An aspartate on a short loop of Mediator of RNA polymerase II transcription subunit 31 set a negative charge right beside a helical patch of valine, phenylalanine and tyrosine. This mixed surface was the target of an antibody Fv. The structures and binding effects described here were all predicted by computation, and none was measured.

Target: MELPTDDIRFQIELEFIQCLASPSYLNHLAINRYFEDPVFLNYLTYLKYWKKPEYAKYINYPHALTFLDLLDDEKFRQMIAHDSFRDMVHAQQGLHWLHFLNNRQKEGATPVDATME

Starting design: VH: EVQLQESGPSLVKPSQTLSLTCSVTGDSITYGFWSWIRKFPGNKLEYMGYIFGFDRTGYHPSLKSRISITRDTSKNQYYLQLNSVTTEDTATYYCASRKPGVWGAGTTVTVSS VL: DIVLTQSPATLSVTPGDSVSLSCRASQSVRDLLHWYQQKSHESPRLLIKYATTLQSGIPSRFSGSGSGTDFTLSINSVETEDFGMYFCQQSYSEIPTFGGGTKLEIK

Predicted starting complex, target first:
């Protein structure tokens, strides 16, 4: 797997980044205490290279990058462990997706819900 | 149901390279954090290092110059390489998940002429 | 390096006794402290994770307490299968460390 390691790495990290769009997955990470491992936090910092335009264009759920930024905040990491906060974030995300769908319907598109759960 | 199993030589001569394999069943190693740990005679445990993601590693400072941890996701295996061994590297070697929980059965390696 | 000091080094007891094992960290590790049991010729077995959380499948006679620097593993009414080595481990740092162990043996 040495070559083509970049292609496999790209696919794995893209899949993981898109999982971060799911409040349920963020809740899972918090409950299982991933955010308390410094190695995991350093990995999240490393993944911020996906914010560069040449990588960001492959992301289907751009709010994944917003959540990646929010994970810098220790308070957010603590709060997403609570089911009520997870559900509030999920409901707000749903309203965002409703606006997205309405605009897509005006243009004749029908997006598919691709939560990584 | 995740199981880890170490394999490799039980005897290595000084100055040689110790190479061990960890075979993982019941889960994919692709997204996990995987560790090598050793127990010396006298029951002292030492965390040697970890691997996760694609080739991201961290090593115990005393081992940095001679340790390498690698993996092969197609075989669901990860590996320990420890160069220039001495008799002080005689230990039981374990692979384990980095998260608290699962360890392999261990393999005893003796470094001796 | 975060040093974990376990005491006592050896604890001799009769089955049915209740015991406490100590682990002290050289600096705060919050609750990122885990307890393992290791019997002869076996791999370590997780008993307590995150200072107080009993691992699934472990008897309720085991319990953990403490936070920061001072941690205790308690065994209520020791049974014959409980004799062996006990280690604490911190996961606060990038490279975890272990305590020196406490040997629990029959009196």
């Amino acid at each position: 797997m040495e070559l083509p390691t970049d292609d496999i790495r790209f696919q794995i990290e893209l899949e993981f980044i898109q999982c971060l769009a799911s409040p349920s997955y963020l809740n899972h990470l918090a409950i299982n205490r991933y955010f308390e491992d410094p190695v995991f936090l350093n990995y999240l910092t490393y993944l911020k290279y996906w914010k560069k335009p040449e990588y960001a264009k492959y992301i289907n759920y751009p709010h994944a990058l917003t959540f990646l930024d929010l994970l810098d905040d220790e308070k957010f990491r603590q709060m997403i462990a609570h089911d009520s906060f997870r559900d509030m974030v999920h409901a707000q995300q749903g309203l965002h997706w409703l606006h997205f769908l309405n605009n897509r319907q005006k243009e004749g598109a029908t997006p598919v819900d691709a939560t990584m759960e | 149901e995740v199981q880890l199993q170490e394999s490799g030589p039980s005897l290595v001569k000084p100055s040689q390279t110790l190479s061990l394999t960890c075979s993982v069943t019941g889960d994919s190693i692709t997204y996990g954090f995987w560790s090598w740990i050793r127990k010396f005679p006298g029951n002292k445990l030492e965390y040697m290092g970890y691997i996760f993601g694609f080739d991201r590693t961290g090593y115990h400072p005393s081992l940095k110059s001679r340790i390498s941890i690698t993996r092969d996701t197609s075989k669901n295996q990860y590996y320990l390489q420890l160069n220039s061994v001495t008799t002080e590297d005689t230990a039981t070697y374990y692979c384990a998940s980095r998260k608290p929980g699962v360890w392999g059965a261990g393999t005893t390696v003796t470094v001796s002429s | 390096d975060i040093v974990l000091t376990q005491s006592p080094a050896t604890l001799s007891v009769t089955p049915g006794d209740s015991v406490s094992l100590s682990c002290r960290a050289s600096q705060s590790v919050r609750d990122l402290l885990h307890w393992y049991q290791q019997k002869s010729h076996e791999s370590p077995r997780l008993l307590i994770k995150y200072a107080t959380t009993l691992q699934s499948g472990i008897p309720s006679r085991f319990s953990g307490s403490g936070s920061g620097t001072d941690f205790t593993l308690s065994i209520n009414s020791v049974e014959t299968e409980d004799f062996g080595m006990y280690f604490c481990q911190q996961s606060y740092s990038e490279i975890p460390t272990f305590g020196g162990g406490t040997k629990l043996e029959i009196k």

Numbering runs sequentially along each chain rather than by an antibody scheme. Binder residues are marked heavy or light, and the rest belong to the target.

The first step changed light arginine 30 to phenylalanine, in CDR-L1, and by the model the variant was far less likely to bind. The arginine had only grazed Glu74, yet the variant had no reliable placement on the target. So faint a contact did not explain the loss.

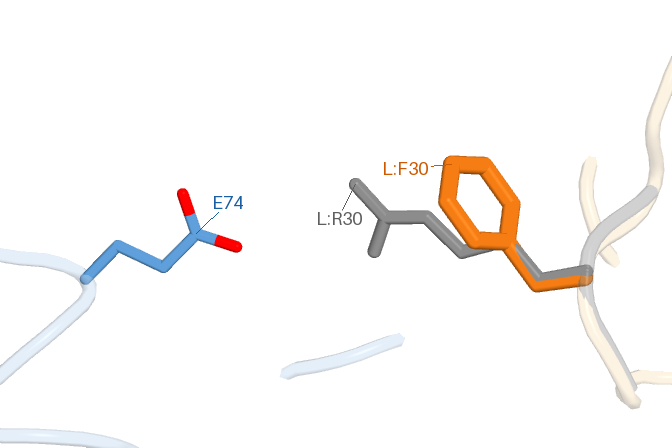
Light arginine 30 to phenylalanine near Glu74, overlaid on the earlier pose, with the old side chain gray, the new one orange and the target's residues blue. Each close-up shows one of several predicted models, with close polar atoms joined by dashes; the text goes by what most predictions agree on, which may be fewer bonds.

Changing heavy arginine 56 to glutamine together with light leucine 32 to phenylalanine made predicted binding far less likely. The arginine, in CDR-H2, had lain against Tyr43 and Tyr46, and the leucine, in CDR-L1, against Glu36. No convincing complex emerged, and either change could have been responsible.

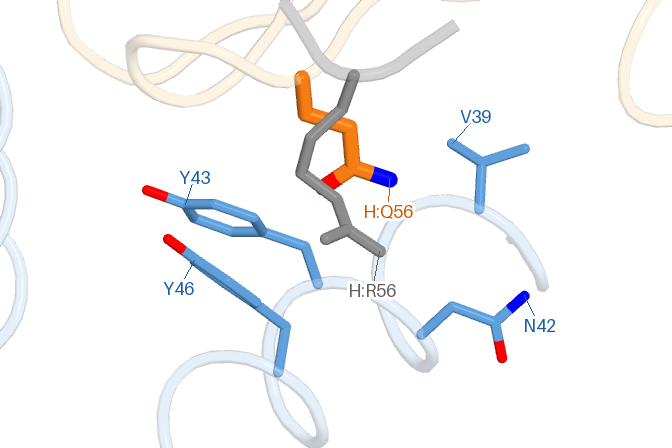
Heavy arginine 56 to glutamine, with Val39, Asn42, Tyr43 and Tyr46.

Next came heavy phenylalanine 54 to serine and heavy arginine 56 to phenylalanine, a CDR-H2 pair that the model judged more likely to bind. The old ring at heavy 54 had rested on Ile8 and Arg9, whereas the serine met Ile12 and Glu13 and hydrogen-bonded to Tyr43. Heavy Phe56 kept the contacts with Tyr43 and Tyr46 and added Asn42.

Nearby, heavy Tyr31 gained packing against Glu15, heavy Phe33 against Tyr43 and heavy Phe52 against Phe16. A small polar residue and a flat ring may have let the loops settle closer to the target's aromatics, though neither change could be credited alone. Both were carried forward.

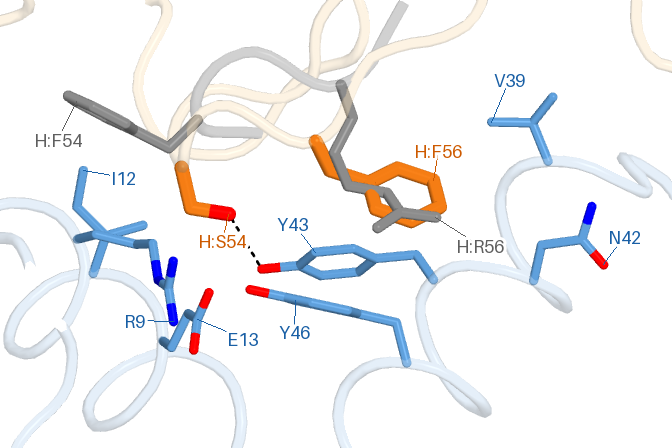
Heavy phenylalanine 54 to serine and heavy arginine 56 to phenylalanine, with Arg9, Ile12, Glu13, Asn42, Tyr43 and Tyr46.

With heavy tyrosine 50 changed to valine and heavy phenylalanine 56 to tyrosine, the variant was, by the model, about as likely to bind as the best design so far. The valine still reached Val39, and the new ring still covered Asn42, Tyr43 and Tyr46. The packing apparently tolerated both changes, but neither was kept.

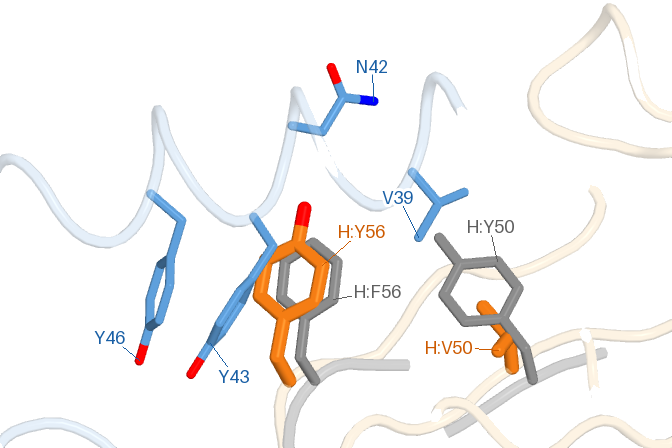
Heavy tyrosine 50 to valine and heavy phenylalanine 56 to tyrosine, with Val39, Asn42, Tyr43 and Tyr46.

Changing light serine 93 to threonine, in CDR-L3, left the predicted chance of binding about level. Both side chains merely brushed Pro38. A salt bridge appeared between light Arg30 and Glu36 without evident benefit, and the serine stayed.

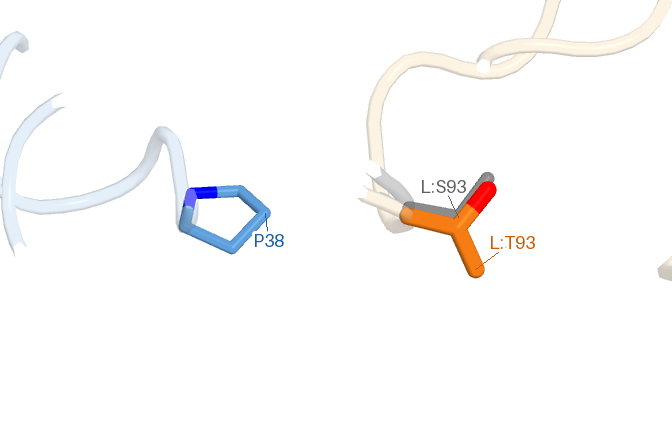
Light serine 93 to threonine, beside Pro38.

In CDR-H3, changing heavy arginine 98 to asparagine made the design far less likely to bind, by the model. The arginine had formed a salt bridge with Asp37, the loop aspartate, and leaned on Val39. The short, neutral asparagine only skimmed Tyr34. The binder shifted, so that heavy Phe33 lost Phe40 and Tyr43 and heavy Phe52 lost Phe16. This suggested that the charge pair helped position the rings.

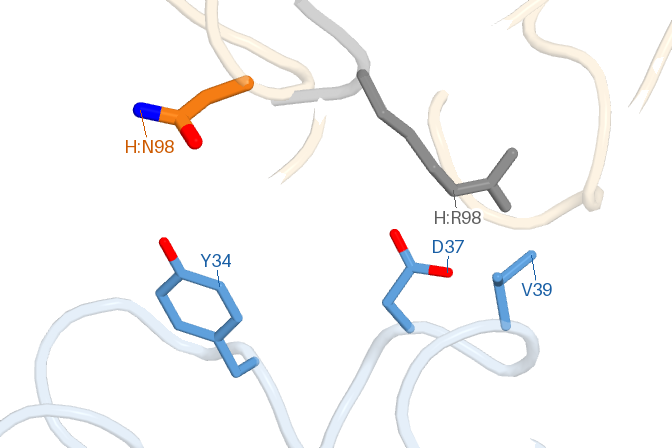
Heavy arginine 98 to asparagine, with Tyr34, Asp37 and Val39.

The following step changed heavy arginine 98 to isoleucine, and the model found binding far less likely. It could not place this variant with confidence. A branched hydrocarbon might suit Val39, but it offered nothing to the carboxylate of Asp37.

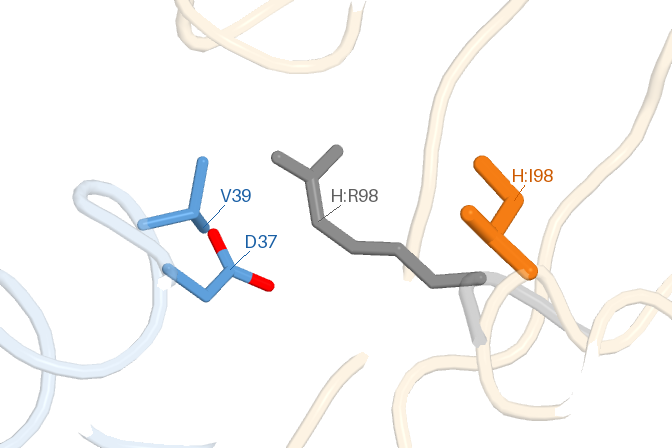
Heavy arginine 98 to isoleucine, with Asp37 and Val39.

Heavy phenylalanine 33 to glutamine, paired with heavy lysine 99 to arginine, gave a design predicted to be far less likely to bind. The CDR-H1 ring had covered Val39, Phe40 and Tyr43, while the CDR-H3 lysine had rested on Tyr34. No dependable complex was found, and this step alone could not separate the two changes.

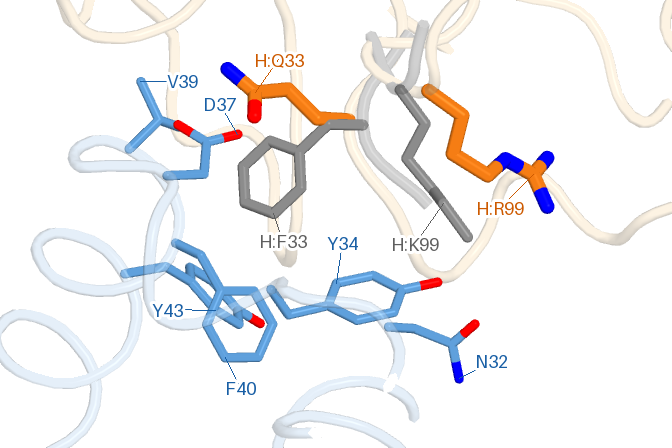
Heavy phenylalanine 33 to glutamine and heavy lysine 99 to arginine, overlaid on the earlier pose, with Asn32, Tyr34, Val39, Phe40 and Tyr43.

On its own, heavy lysine 99 to arginine made binding more likely, by the model. The arginine kept the Tyr34 contact, lay against Asn32 and hydrogen-bonded to its backbone. Its broad guanidinium group probably bridged these residues better than lysine's single amine. The change was carried forward, and it pointed to heavy Gln33 as the source of the previous loss.

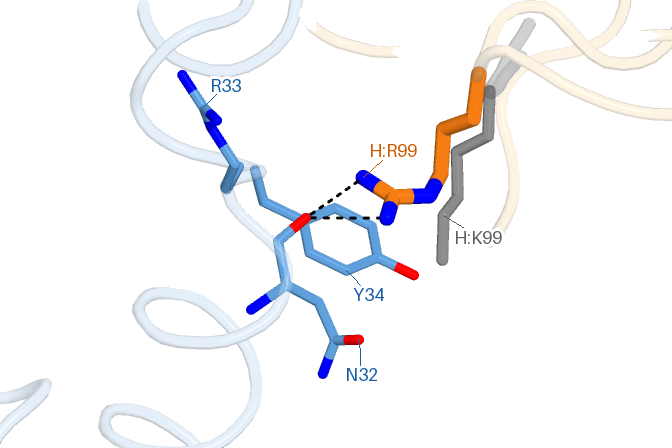
Heavy lysine 99 to arginine, with Asn32, Arg33 and Tyr34.

When heavy phenylalanine 33 was changed to tyrosine, modelled binding became far less likely than for the best design so far. The ring held on to Val39 and Phe40 but exchanged Tyr43 for Tyr34 and Asp37. Heavy Tyr31 and heavy Phe52 both lost Phe16, and heavy Arg99 lost its packing against Asn32. Accommodating one hydroxyl seemed to disturb several neighbours, and new contacts with Phe40 and Arg9 did not compensate.

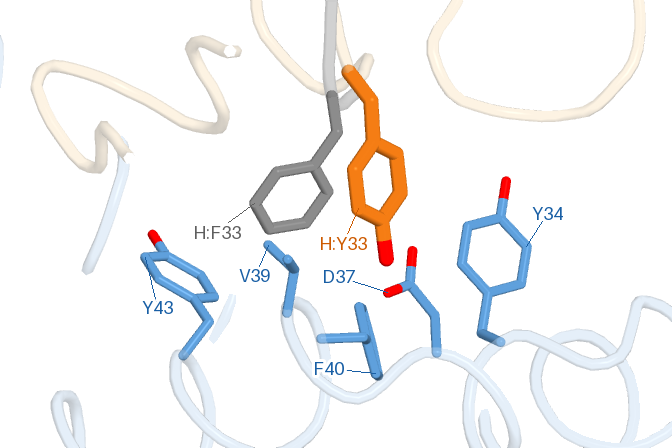
Heavy phenylalanine 33 to tyrosine, with Tyr34, Asp37, Val39, Phe40 and Tyr43.

Combining heavy tyrosine 31 to phenylalanine with heavy phenylalanine 33 to tyrosine left the design less likely to bind, by the model. Heavy Phe31 retained Ile12 and Phe16 but lacked the hydroxyl that had bonded to Glu15. Heavy Tyr33 left Phe40 and Tyr43 and hydrogen-bonded to Asp37. That bond, or the retained Phe16 contact, may explain why the loss was milder than with heavy Tyr33 alone.

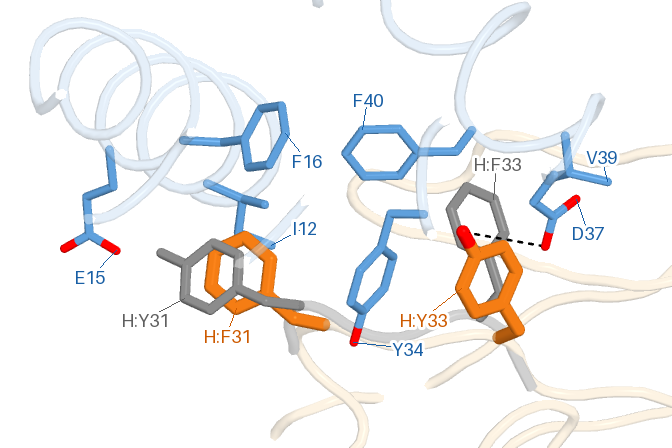
Heavy tyrosine 31 to phenylalanine and heavy phenylalanine 33 to tyrosine, with Ile12, Glu15, Phe16, Asp37 and Val39.

Heavy arginine 99 to leucine produced a variant the model considered far less likely to bind. The contacts with Asn32 and Tyr34 vanished, leucine found no lasting partner, and heavy Phe33 slipped off Tyr43. The position appeared to need a long side chain able to donate hydrogen bonds.

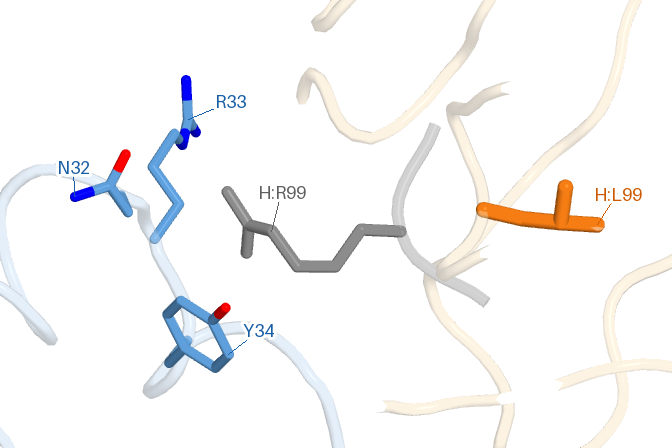
Heavy arginine 99 to leucine, with Asn32, Arg33 and Tyr34.

After heavy serine 54 was changed to methionine, binding was predicted to be less likely. Methionine reached Thr5, Ile8 and Arg9, giving up Ile12 and the hydrogen bond to Tyr43, and heavy Phe33 also lost Tyr43. It resembled the original phenylalanine, which supported the idea that a small polar residue fitted better here.

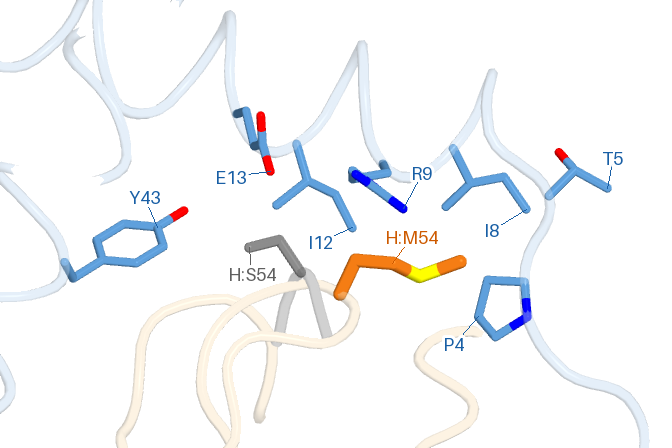
Heavy serine 54 to methionine, with Thr5, Ile8, Arg9, Ile12 and Tyr43.

Light threonine 52 to serine, in CDR-L2, left the design about as likely to bind, by the model. Neither residue touched the target consistently, so the methyl group probably mattered little. The threonine was retained.

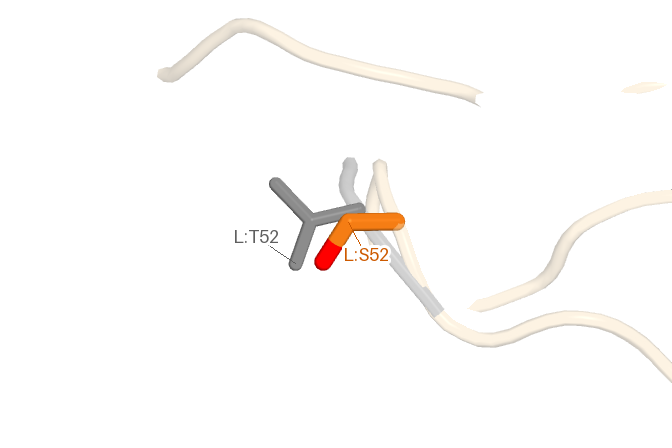
Light threonine 52 to serine, with no target residue close enough to draw.

Changing light tyrosine 50 to leucine, in the same loop, made modelled binding far less likely. Leucine still touched Arg33, but heavy Phe52 lost Phe16 and heavy Arg99 no longer packed against Asn32. An aromatic face suits an arginine's flat, charged end, and the tyrosine may thereby have steadied the wider interface.

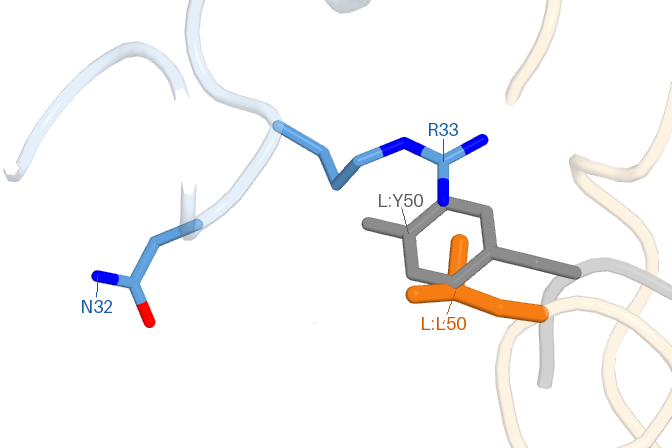
Light tyrosine 50 to leucine, with Asn32 and Arg33.

With heavy arginine 98 changed to leucine, the design was far less likely to bind, by the model, and its placement was uncertain. Like asparagine and isoleucine, leucine could not form the salt bridge to Asp37, the likeliest shared cause of these losses.

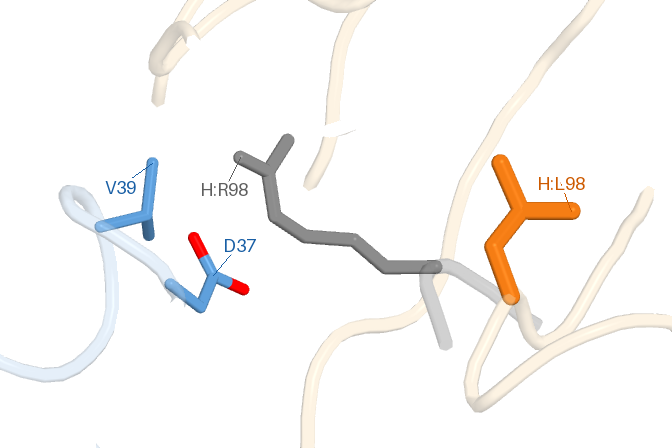
Heavy arginine 98 to leucine, overlaid on the earlier pose, with Asp37 and Val39.

The best design overall carried three heavy-chain changes: phenylalanine 54 to serine, arginine 56 to phenylalanine and lysine 99 to arginine. By the model it was far more likely to bind than the start, and its interface was confidently predicted.

Final design: VH: EVQLQESGPSLVKPSQTLSLTCSVTGDSITYGFWSWIRKFPGNKLEYMGYIFGSDFTGYHPSLKSRISITRDTSKNQYYLQLNSVTTEDTATYYCASRRPGVWGAGTTVTVSS VL: DIVLTQSPATLSVTPGDSVSLSCRASQSVRDLLHWYQQKSHESPRLLIKYATTLQSGIPSRFSGSGSGTDFTLSINSVETEDFGMYFCQQSYSEIPTFGGGTKLEIK

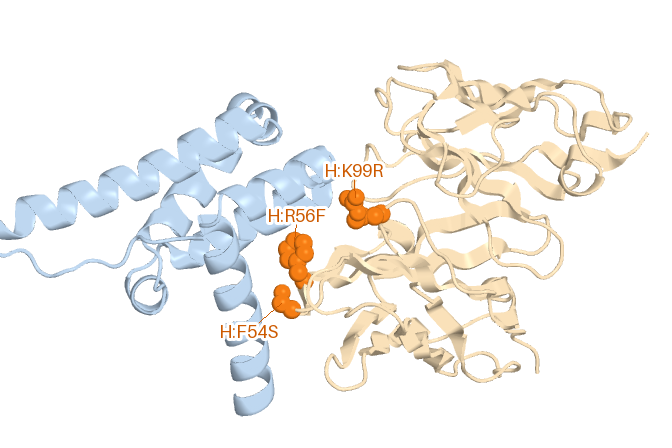
The final complex, with the target pale blue, the binder pale orange and the changed side chains as orange spheres.

The predictions favored a binder that laid rings on the target's helices and long, charged side chains along its loop. On the helices, this meant heavy Phe33 over Val39, Phe40 and Tyr43, an aromatic at heavy 56 against Asn42, Tyr43 and Tyr46, and a small hydrogen-bonding residue at heavy 54, while heavy Tyr31 and heavy Phe52 covered Phe16. Around the loop, it meant heavy Arg98 paired with Asp37, heavy Arg99 reaching the Asn32 backbone and light Tyr50 against Arg33.

The predictions disfavored neutral replacements at heavy 98, leucine at heavy 99 or light 50, polar groups at heavy 33, bulk at heavy 54 and phenylalanine at light 30.